Engineer: A tyrosine in a loop near the C terminus stands out at this site on our target, 5-hydroxyisourate hydrolase. The binder is a nanobody, numbered sequentially along its chain.

Target: MSTLSTHVLDAVSGNPATGMRVEVQSRSQTGADPQTVGSGTTNDDGRVAELVPEGLAPGDYRIVFATGEWFAAQGVTGFYPEVAITFTVDEERHYHVPVLLSPFAFSTYRGS

Starting binder: EVQLVESGGGLVQAGGSLRLSCVASGINGDLYSLAWYRQPPGNERDWVATIWLDLTFYADSVKGRFTVSRDNAKNTLYLQMNSLEPEDTATYYCWDWDRGIWGQGTLVTVSS

This is the structural model for those sequences.
């Protein structure tokens, strides 16, 4: 079983994005609705260290950041109601899927 | 197993320069998101600079004087500090955003 973490940085301030809700969904091969397999809220360091406590089996997943509500709480108008990143788990390892977030741009990478 | 070790701190006269290093060991992956923080005597830990992939971000108090850089071949993060002021006196810490770990710190003292 693999593990998953994230962090979110606010590109405008250079600070961690604290208090952001994050959800992880599995993808069904049958076309059924995605199932939530884990969730968390970013801490004071902008991190969620263990998004899926039961672990991830091989497959495709979607990590969803509640960016719209976070922007609203900051009093900022942003382009993204949410940011969703689909990724593949194909090895038993730790995966890190972070976000650098601006109101009108974001970036991500596969970390470890 | 992953460890961050800072070095290069010391006593320096105001207006001087110093280069800090943070060497990462036990890494089985790349160093993508790293930061420098500092803790002045008797104060809270303050953000100094962040590197995210090839992007750099700085606190207003150090812009134009400090430069963060990374050498992936050496697993090392650097902080070049120029035009040092007594207010820069602090213990400087390396932070790995991906792994959520701190170094032990290196003391910088700037005398007038």

Where do they meet?

Analyst: All structures and binding outcomes here come from computation rather than measurement. That tyrosine, the target's Tyr109, meets all three of the binder's CDR loops. The binder's Trp52 lies against it and the target's His7, Leu9, Pro98, Val99 and Leu100, while CDR3 reaches the target's Asp45, Arg47 and His96. The starting binder is our working design until a mutant improves on it.

Engineer: Would changing tryptophan 95 to lysine, in CDR3, alter binding?

Analyst: No, predicted binding is essentially the same. Trp95 rests against the target's Asp45 and Arg47, whereas lysine forms a salt bridge with Asp45. The charge pair may just compensate for the lost ring. Trp95 stays.

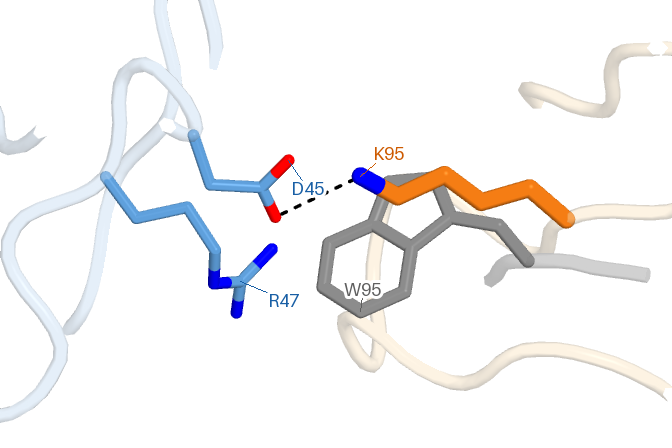
Tryptophan 95 to lysine beside Asp45 and Arg47, with the old side chain gray, the new one orange and target residues blue. Here and below, any dashes link polar atoms that lie close in one sampled model; the text follows the consensus of the predictions, so the two can differ.

Engineer: If the working design acquires tyrosine 32 to leucine, in CDR1, which way does binding move?

Analyst: Probably nowhere; the prediction stays flat. Tyr32 lies against the target's Tyr109 and Gly111, and leucine keeps only the Tyr109 contact. A hydrophobic neighbour for that ring seems sufficient, but with no gain, we keep Tyr32.

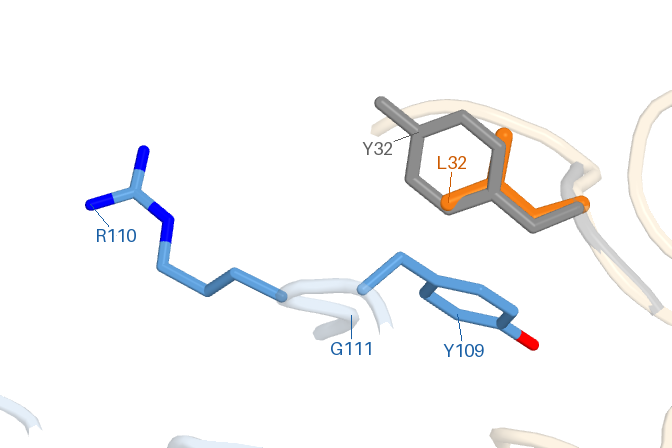
Tyrosine 32 to leucine, with the target's Tyr109, Arg110 and Gly111.

Engineer: Does glycine 29 to glutamate, also in CDR1, make a better or a worse binder?

Analyst: Neither; it is predicted to be comparable. Glycine only grazes the target's Ser112. Glutamate settles against that serine and forms a salt bridge with the target's Arg93. An exposed charge pair competes with water, which may explain the lack of benefit. Gly29 remains.

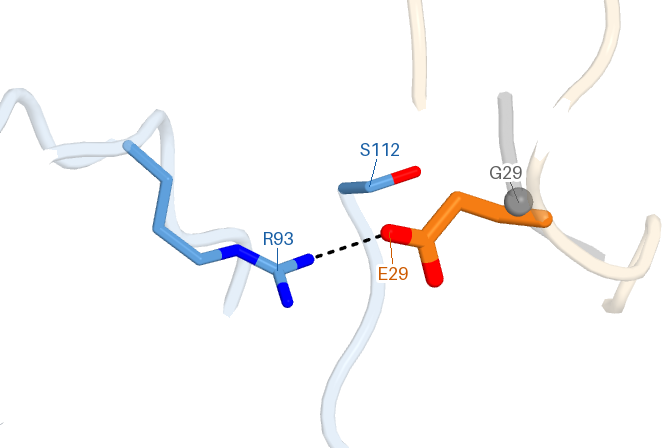
Glycine 29 to glutamate, with the target's Arg93 and Ser112.

Engineer: What is the expected outcome of asparagine 28 to proline?

Analyst: Likely comparable to the working design. Both residues merely brush the target's Ser112. Proline restricts the backbone, but this edge of CDR1 appears to tolerate it. The substitution is not adopted.

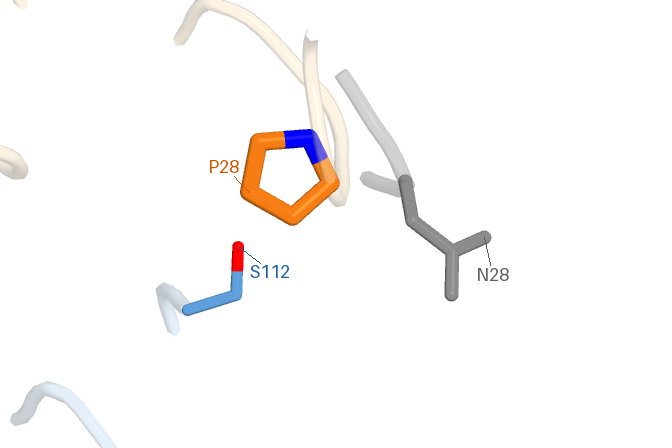
Asparagine 28 to proline, near the target's Ser112.

Engineer: Would the mutant with phenylalanine 57 to tryptophan, in CDR2, bind any differently?

Analyst: Yes, it is predicted to bind more strongly. Phe57 touches the target's Ala11 and Leu100. Tryptophan keeps both, extends over Ser13 and Gly14, and hydrogen-bonds to the Ala11 backbone, although the binder's Trp47 loses its contact with Gly14. The indole offers a broader face and an NH donor, which plausibly suit a loop of small residues with accessible backbone. Trp57 enters the working design.

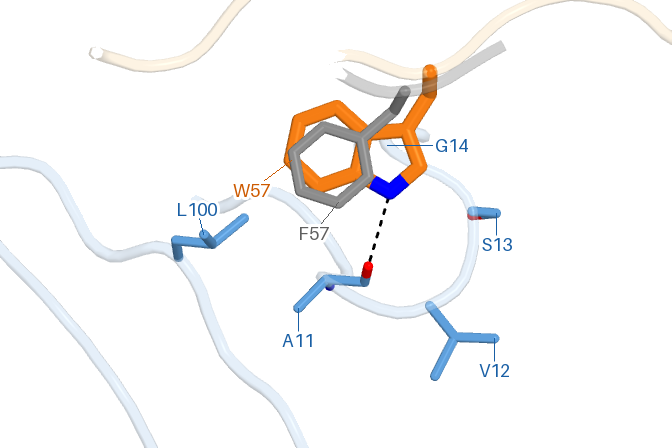
Phenylalanine 57 to tryptophan, with the target's Ala11 to Gly14 and Leu100.

Engineer: Suppose we add arginine 99 to tyrosine, in CDR3. Where does binding go?

Analyst: Upward, by the prediction. Arginine hydrogen-bonds to the target's Ser112, while tyrosine lays its ring against it. Elsewhere, the binder's Ser33 gains a hydrogen bond to the target's His7, and its Thr50 gains one to the backbone of the target's Gly14. CDR3 gives up some contacts with the target's Pro16, Asp45 and His96. The benefit may therefore come from a resettling of the whole interface. Tyr99 is carried forward.

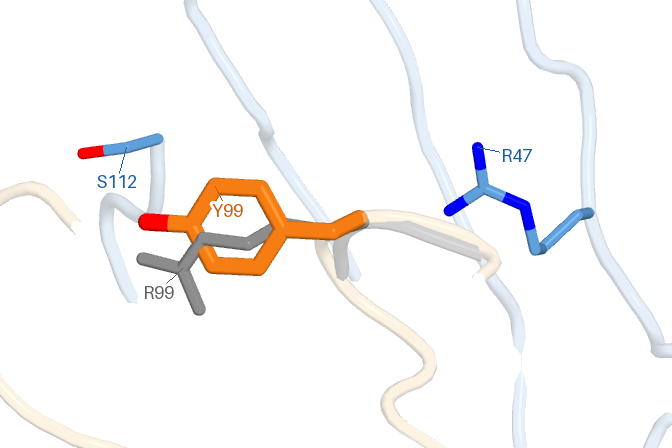
Arginine 99 to tyrosine, with the target's Arg47 and Ser112.

Engineer: Is tyrosine 32 to aspartate a change for better or worse?

Analyst: Much worse, as predicted. Tyrosine covers the target's Tyr109 and Gly111, but this mutant yields no reliable bound structure, so its contacts cannot be described. Since leucine is tolerated in the earlier background, I infer that the position needs nonpolar bulk, which a short, charged side chain cannot supply. Tyr32 stays.

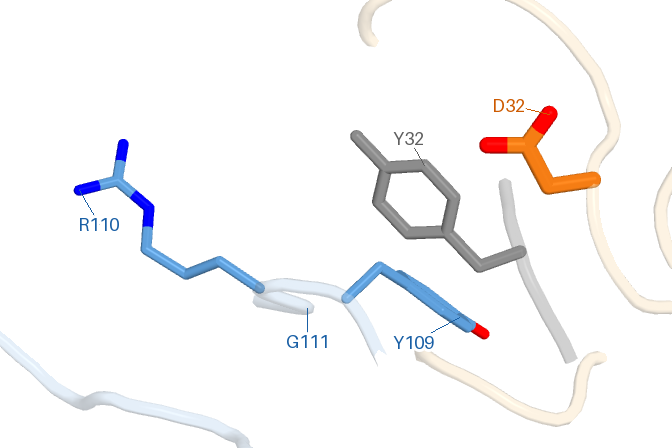
Tyrosine 32 to aspartate, with the target's Tyr109, Arg110 and Gly111.

Engineer: What should we expect from tryptophan 57 to asparagine?

Analyst: Predicted binding is severely impaired. Asparagine only skims the target's Ala11, losing the backbone hydrogen bond and the cover over Ser13, Gly14 and Leu100. The binder's Ser33 and Thr50 also lose hydrogen bonds, while its framework makes new contacts with the target's loop. An amide can donate a hydrogen bond, but apparently cannot replace the indole's reach and surface. We keep Trp57.

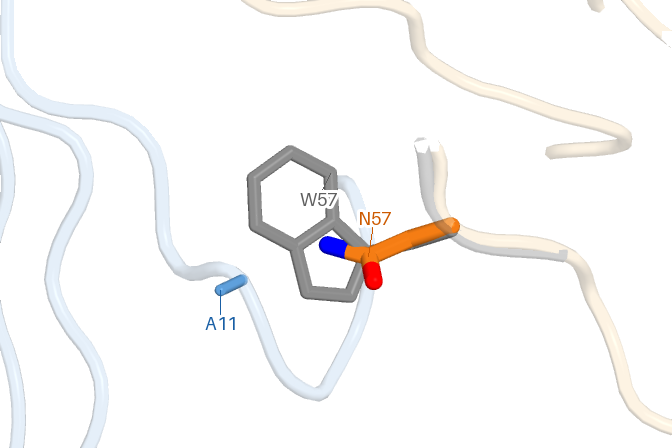
Tryptophan 57 to asparagine near the target's Ala11, with the old binder laid onto the new pose.

Engineer: Would leucine 55 to arginine, in CDR2, make any difference?

Analyst: Essentially none to predicted binding. Leucine is just within reach of the target's Leu100, and arginine lies against it more fully, presumably using its long aliphatic stem. That extra contact brings no evident advantage, so Leu55 remains.

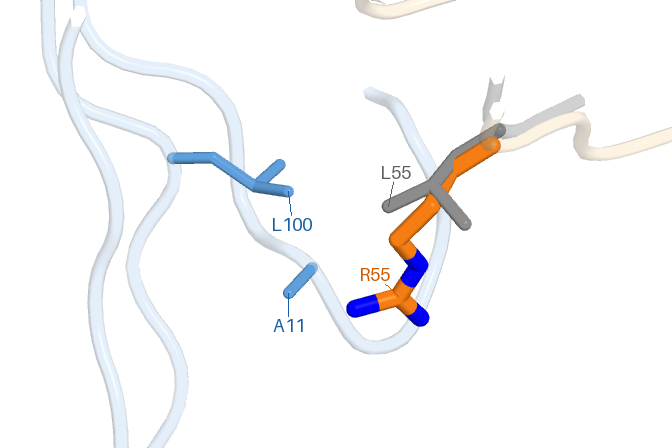
Leucine 55 to arginine, with the target's Ala11 and Leu100.

Engineer: With tryptophan 95 to arginine, which direction does binding take?

Analyst: Sharply downward, most likely. Arginine trades the ring's contacts with the target's Asp45 and Arg47 for a salt bridge to Asp45, and the binder's Ser33 and Thr50 lose hydrogen bonds. Lysine makes the same bridge without penalty, so positive charge alone is no explanation. Either the bulkier guanidinium fits poorly or the working design, since changed, is less tolerant; these mutants cannot separate the two. Trp95 stays.

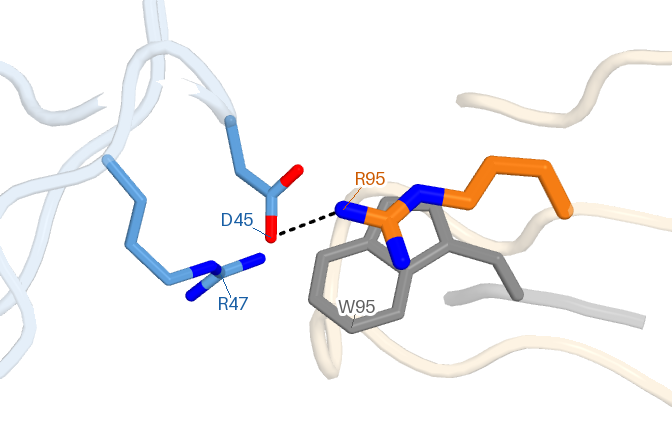
Tryptophan 95 to arginine, with the target's Asp45 and Arg47.

Engineer: Does taking tryptophan 57 to phenylalanine, now alongside Tyr99, give a better or a worse binder?

Analyst: A far worse one, computationally. Phenylalanine keeps the target's Leu100 but lets go of Ala11, Ser13 and Gly14. The hydrogen bonds from the binder's Ser33 to the target's His7 and from its Thr50 to the target's Gly14 disappear too. This suggests that aromatic character is not enough, and that the gains accompanying Tyr99 depend on Trp57, which we retain.

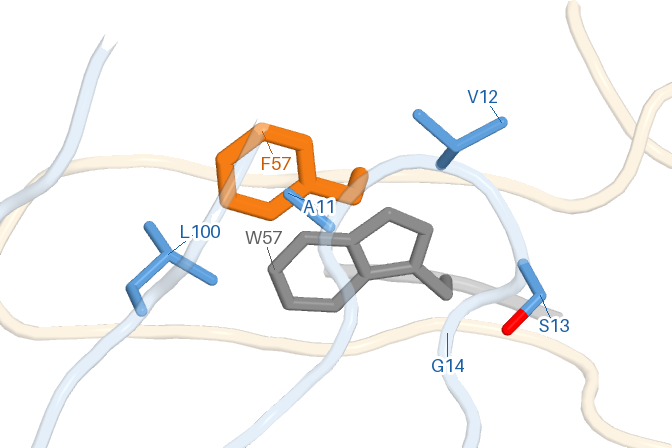
Tryptophan 57 to phenylalanine, with the target's Ala11 to Gly14 and Leu100.

Engineer: What is the outlook for leucine 55 to valine?

Analyst: Binding is likely impaired. Leucine's faint contact with the target's Leu100 gives way to no consistent contact, and the binder's Thr50 comes off the target's Gly14. Because arginine is tolerated, the trouble may be valine's shortness, or its branching next to the backbone, which could reshape CDR2. Leu55 is kept.

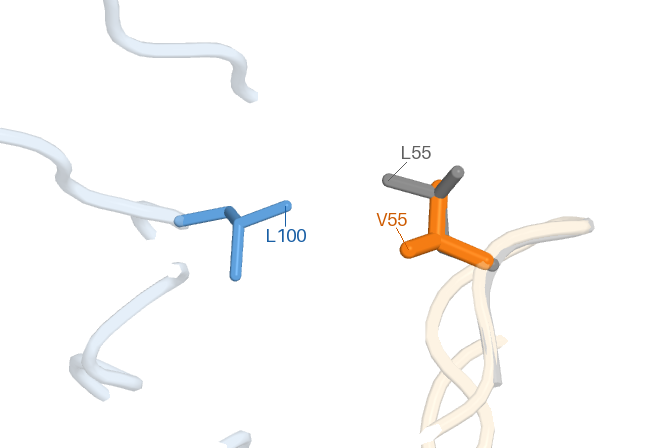
Leucine 55 to valine, near the target's Leu100.

Engineer: Would tyrosine 99 to phenylalanine shift binding?

Analyst: No, the prediction is about level. Either ring sits against the target's Ser112, and the binder's Asp98 picks up a hydrogen bond to the target's His96. The hydroxyl looks dispensable, with the ring providing what matters. We continue with Tyr99.

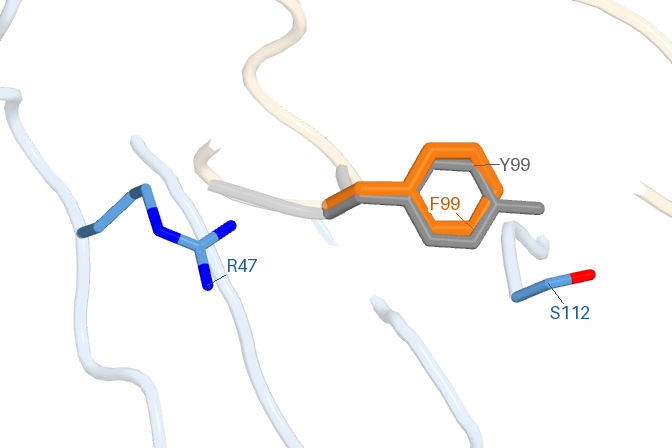
Tyrosine 99 to phenylalanine, with the target's Arg47 and Ser112.

Engineer: If the working design takes on tryptophan 57 to serine, which way does binding move?

Analyst: Steeply downward, in the prediction. Tryptophan bridges the target's Ala11 loop and Leu100, whereas serine makes no lasting contact with the target. The binder's Asn28 and Ser33 lose hydrogen bonds as well. Its Trp47 gains contact with the target's Ser13 and Gly14, apparently without compensating. As with the other replacements, the side chain seems too small to span this patch. Trp57 stays.

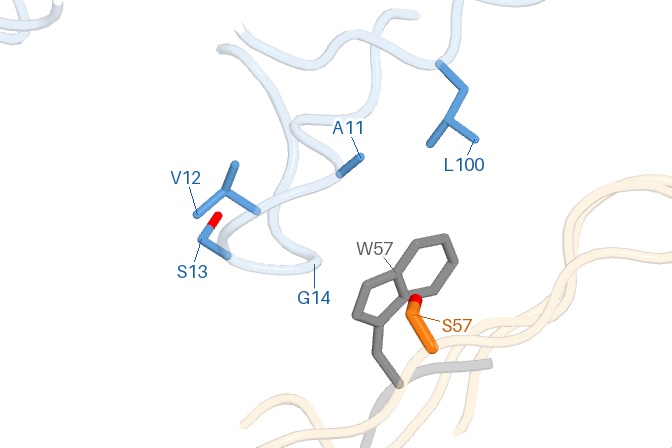
Tryptophan 57 to serine, with the target's Ala11 to Gly14 and Leu100.

Engineer: Is the mutant with tryptophan 97 to tyrosine, in CDR3, a better or a worse binder?

Analyst: A better one, as modelled. Both rings lie against the target's His7 and Leu9, and both residues hydrogen-bond to its Arg47 through their own backbone. Tyrosine gives up the ring contact with Arg47 and a hydrogen bond to the target's Asp45 backbone. The smaller ring may fit more comfortably, but the contacts do not explain the gain. Tyr97 joins the working design.

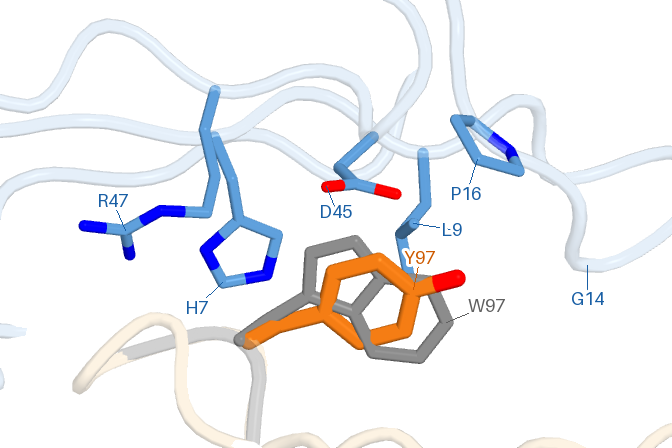
Tryptophan 97 to tyrosine, with target residues including His7, Leu9, Asp45 and Arg47.

Engineer: What do you expect of asparagine 28 to histidine?

Analyst: Likely comparable binding. In the working design, Asn28 now hydrogen-bonds to the target's Ser112 through its backbone, and histidine does likewise. A backbone contact can survive a side-chain swap, which probably accounts for the indifference. Asn28 remains.

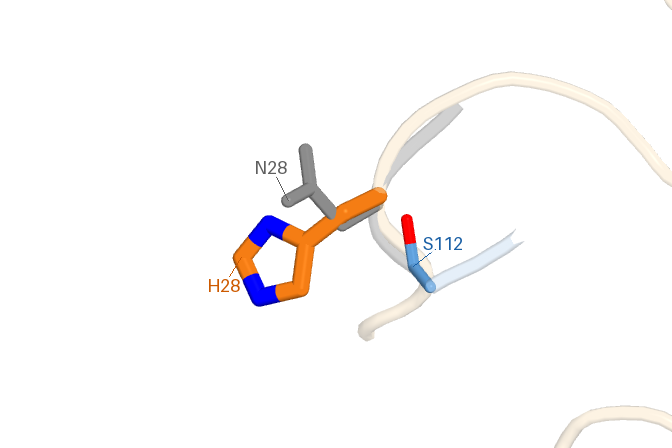
Asparagine 28 to histidine, beside the target's Ser112.

Engineer: Would aspartate 98 to asparagine, in CDR3, leave binding any different?

Analyst: Yes, it is predicted to be weaker. Both residues touch the target's His96 and Tyr109, hydrogen-bond to Tyr109, and bond through their backbone to its Arg47. Unchanged contacts cannot explain the loss. My inference is that the negative charge matters, complementing nearby Arg47 or accepting a stronger hydrogen bond. Asp98 stays.

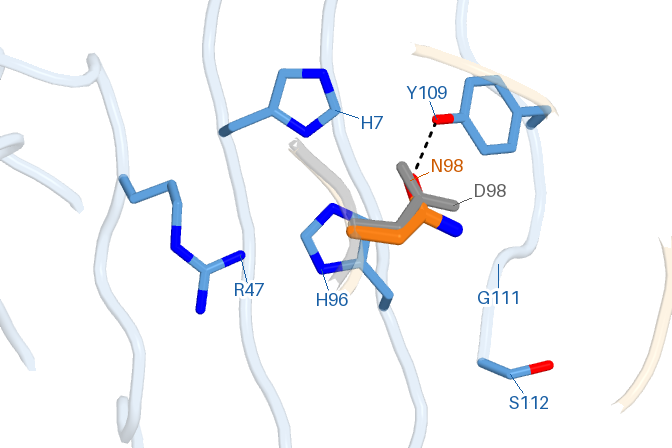
Aspartate 98 to asparagine, with target residues including Arg47, His96 and Tyr109.

Engineer: Which design comes out best overall?

Analyst: The one combining phenylalanine 57 to tryptophan, arginine 99 to tyrosine and tryptophan 97 to tyrosine. It is predicted to bind far better than the starting binder, with a confidently modelled interface.

Final binder: EVQLVESGGGLVQAGGSLRLSCVASGINGDLYSLAWYRQPPGNERDWVATIWLDLTWYADSVKGRFTVSRDNAKNTLYLQMNSLEPEDTATYYCWDYDYGIWGQGTLVTVSS

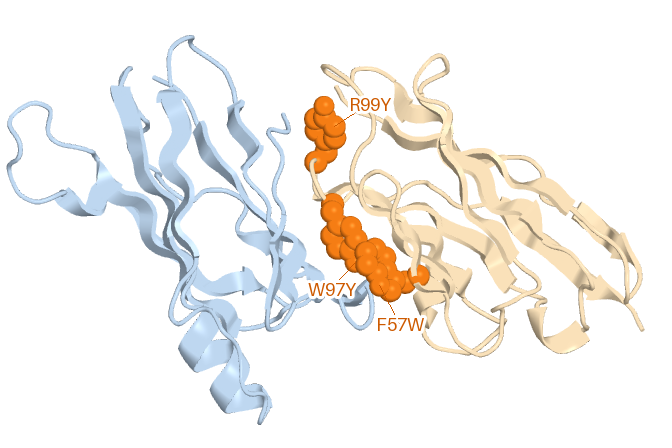
The final complex, with the target pale blue, the binder pale orange and the side chains that differ from the start as orange spheres.

Engineer: So what does this target want from a binder?

Analyst: The predictions favor aromatic cover anchored by hydrogen bonds. Most clearly, they favor tryptophan at binder position 57, spanning the target's Ala11 loop and Leu100. They also favor tyrosine at 97 over the target's His7 and Leu9, a tyrosine or phenylalanine ring at 99 against its Ser112, and, around its Tyr109, nonpolar bulk at 32 and aspartate at 98. The binder's Trp52 lies at the centre of the interface, with Ser33 and Thr50 supplying hydrogen bonds, though none of these is tested by substitution.

Binder positions 28 and 29 look permissive, and none of the new salt bridges improves predicted binding. The changes to avoid are a smaller residue at 57, aspartate at 32, arginine in place of Trp95, valine at 55 and loss of the negative charge at 98.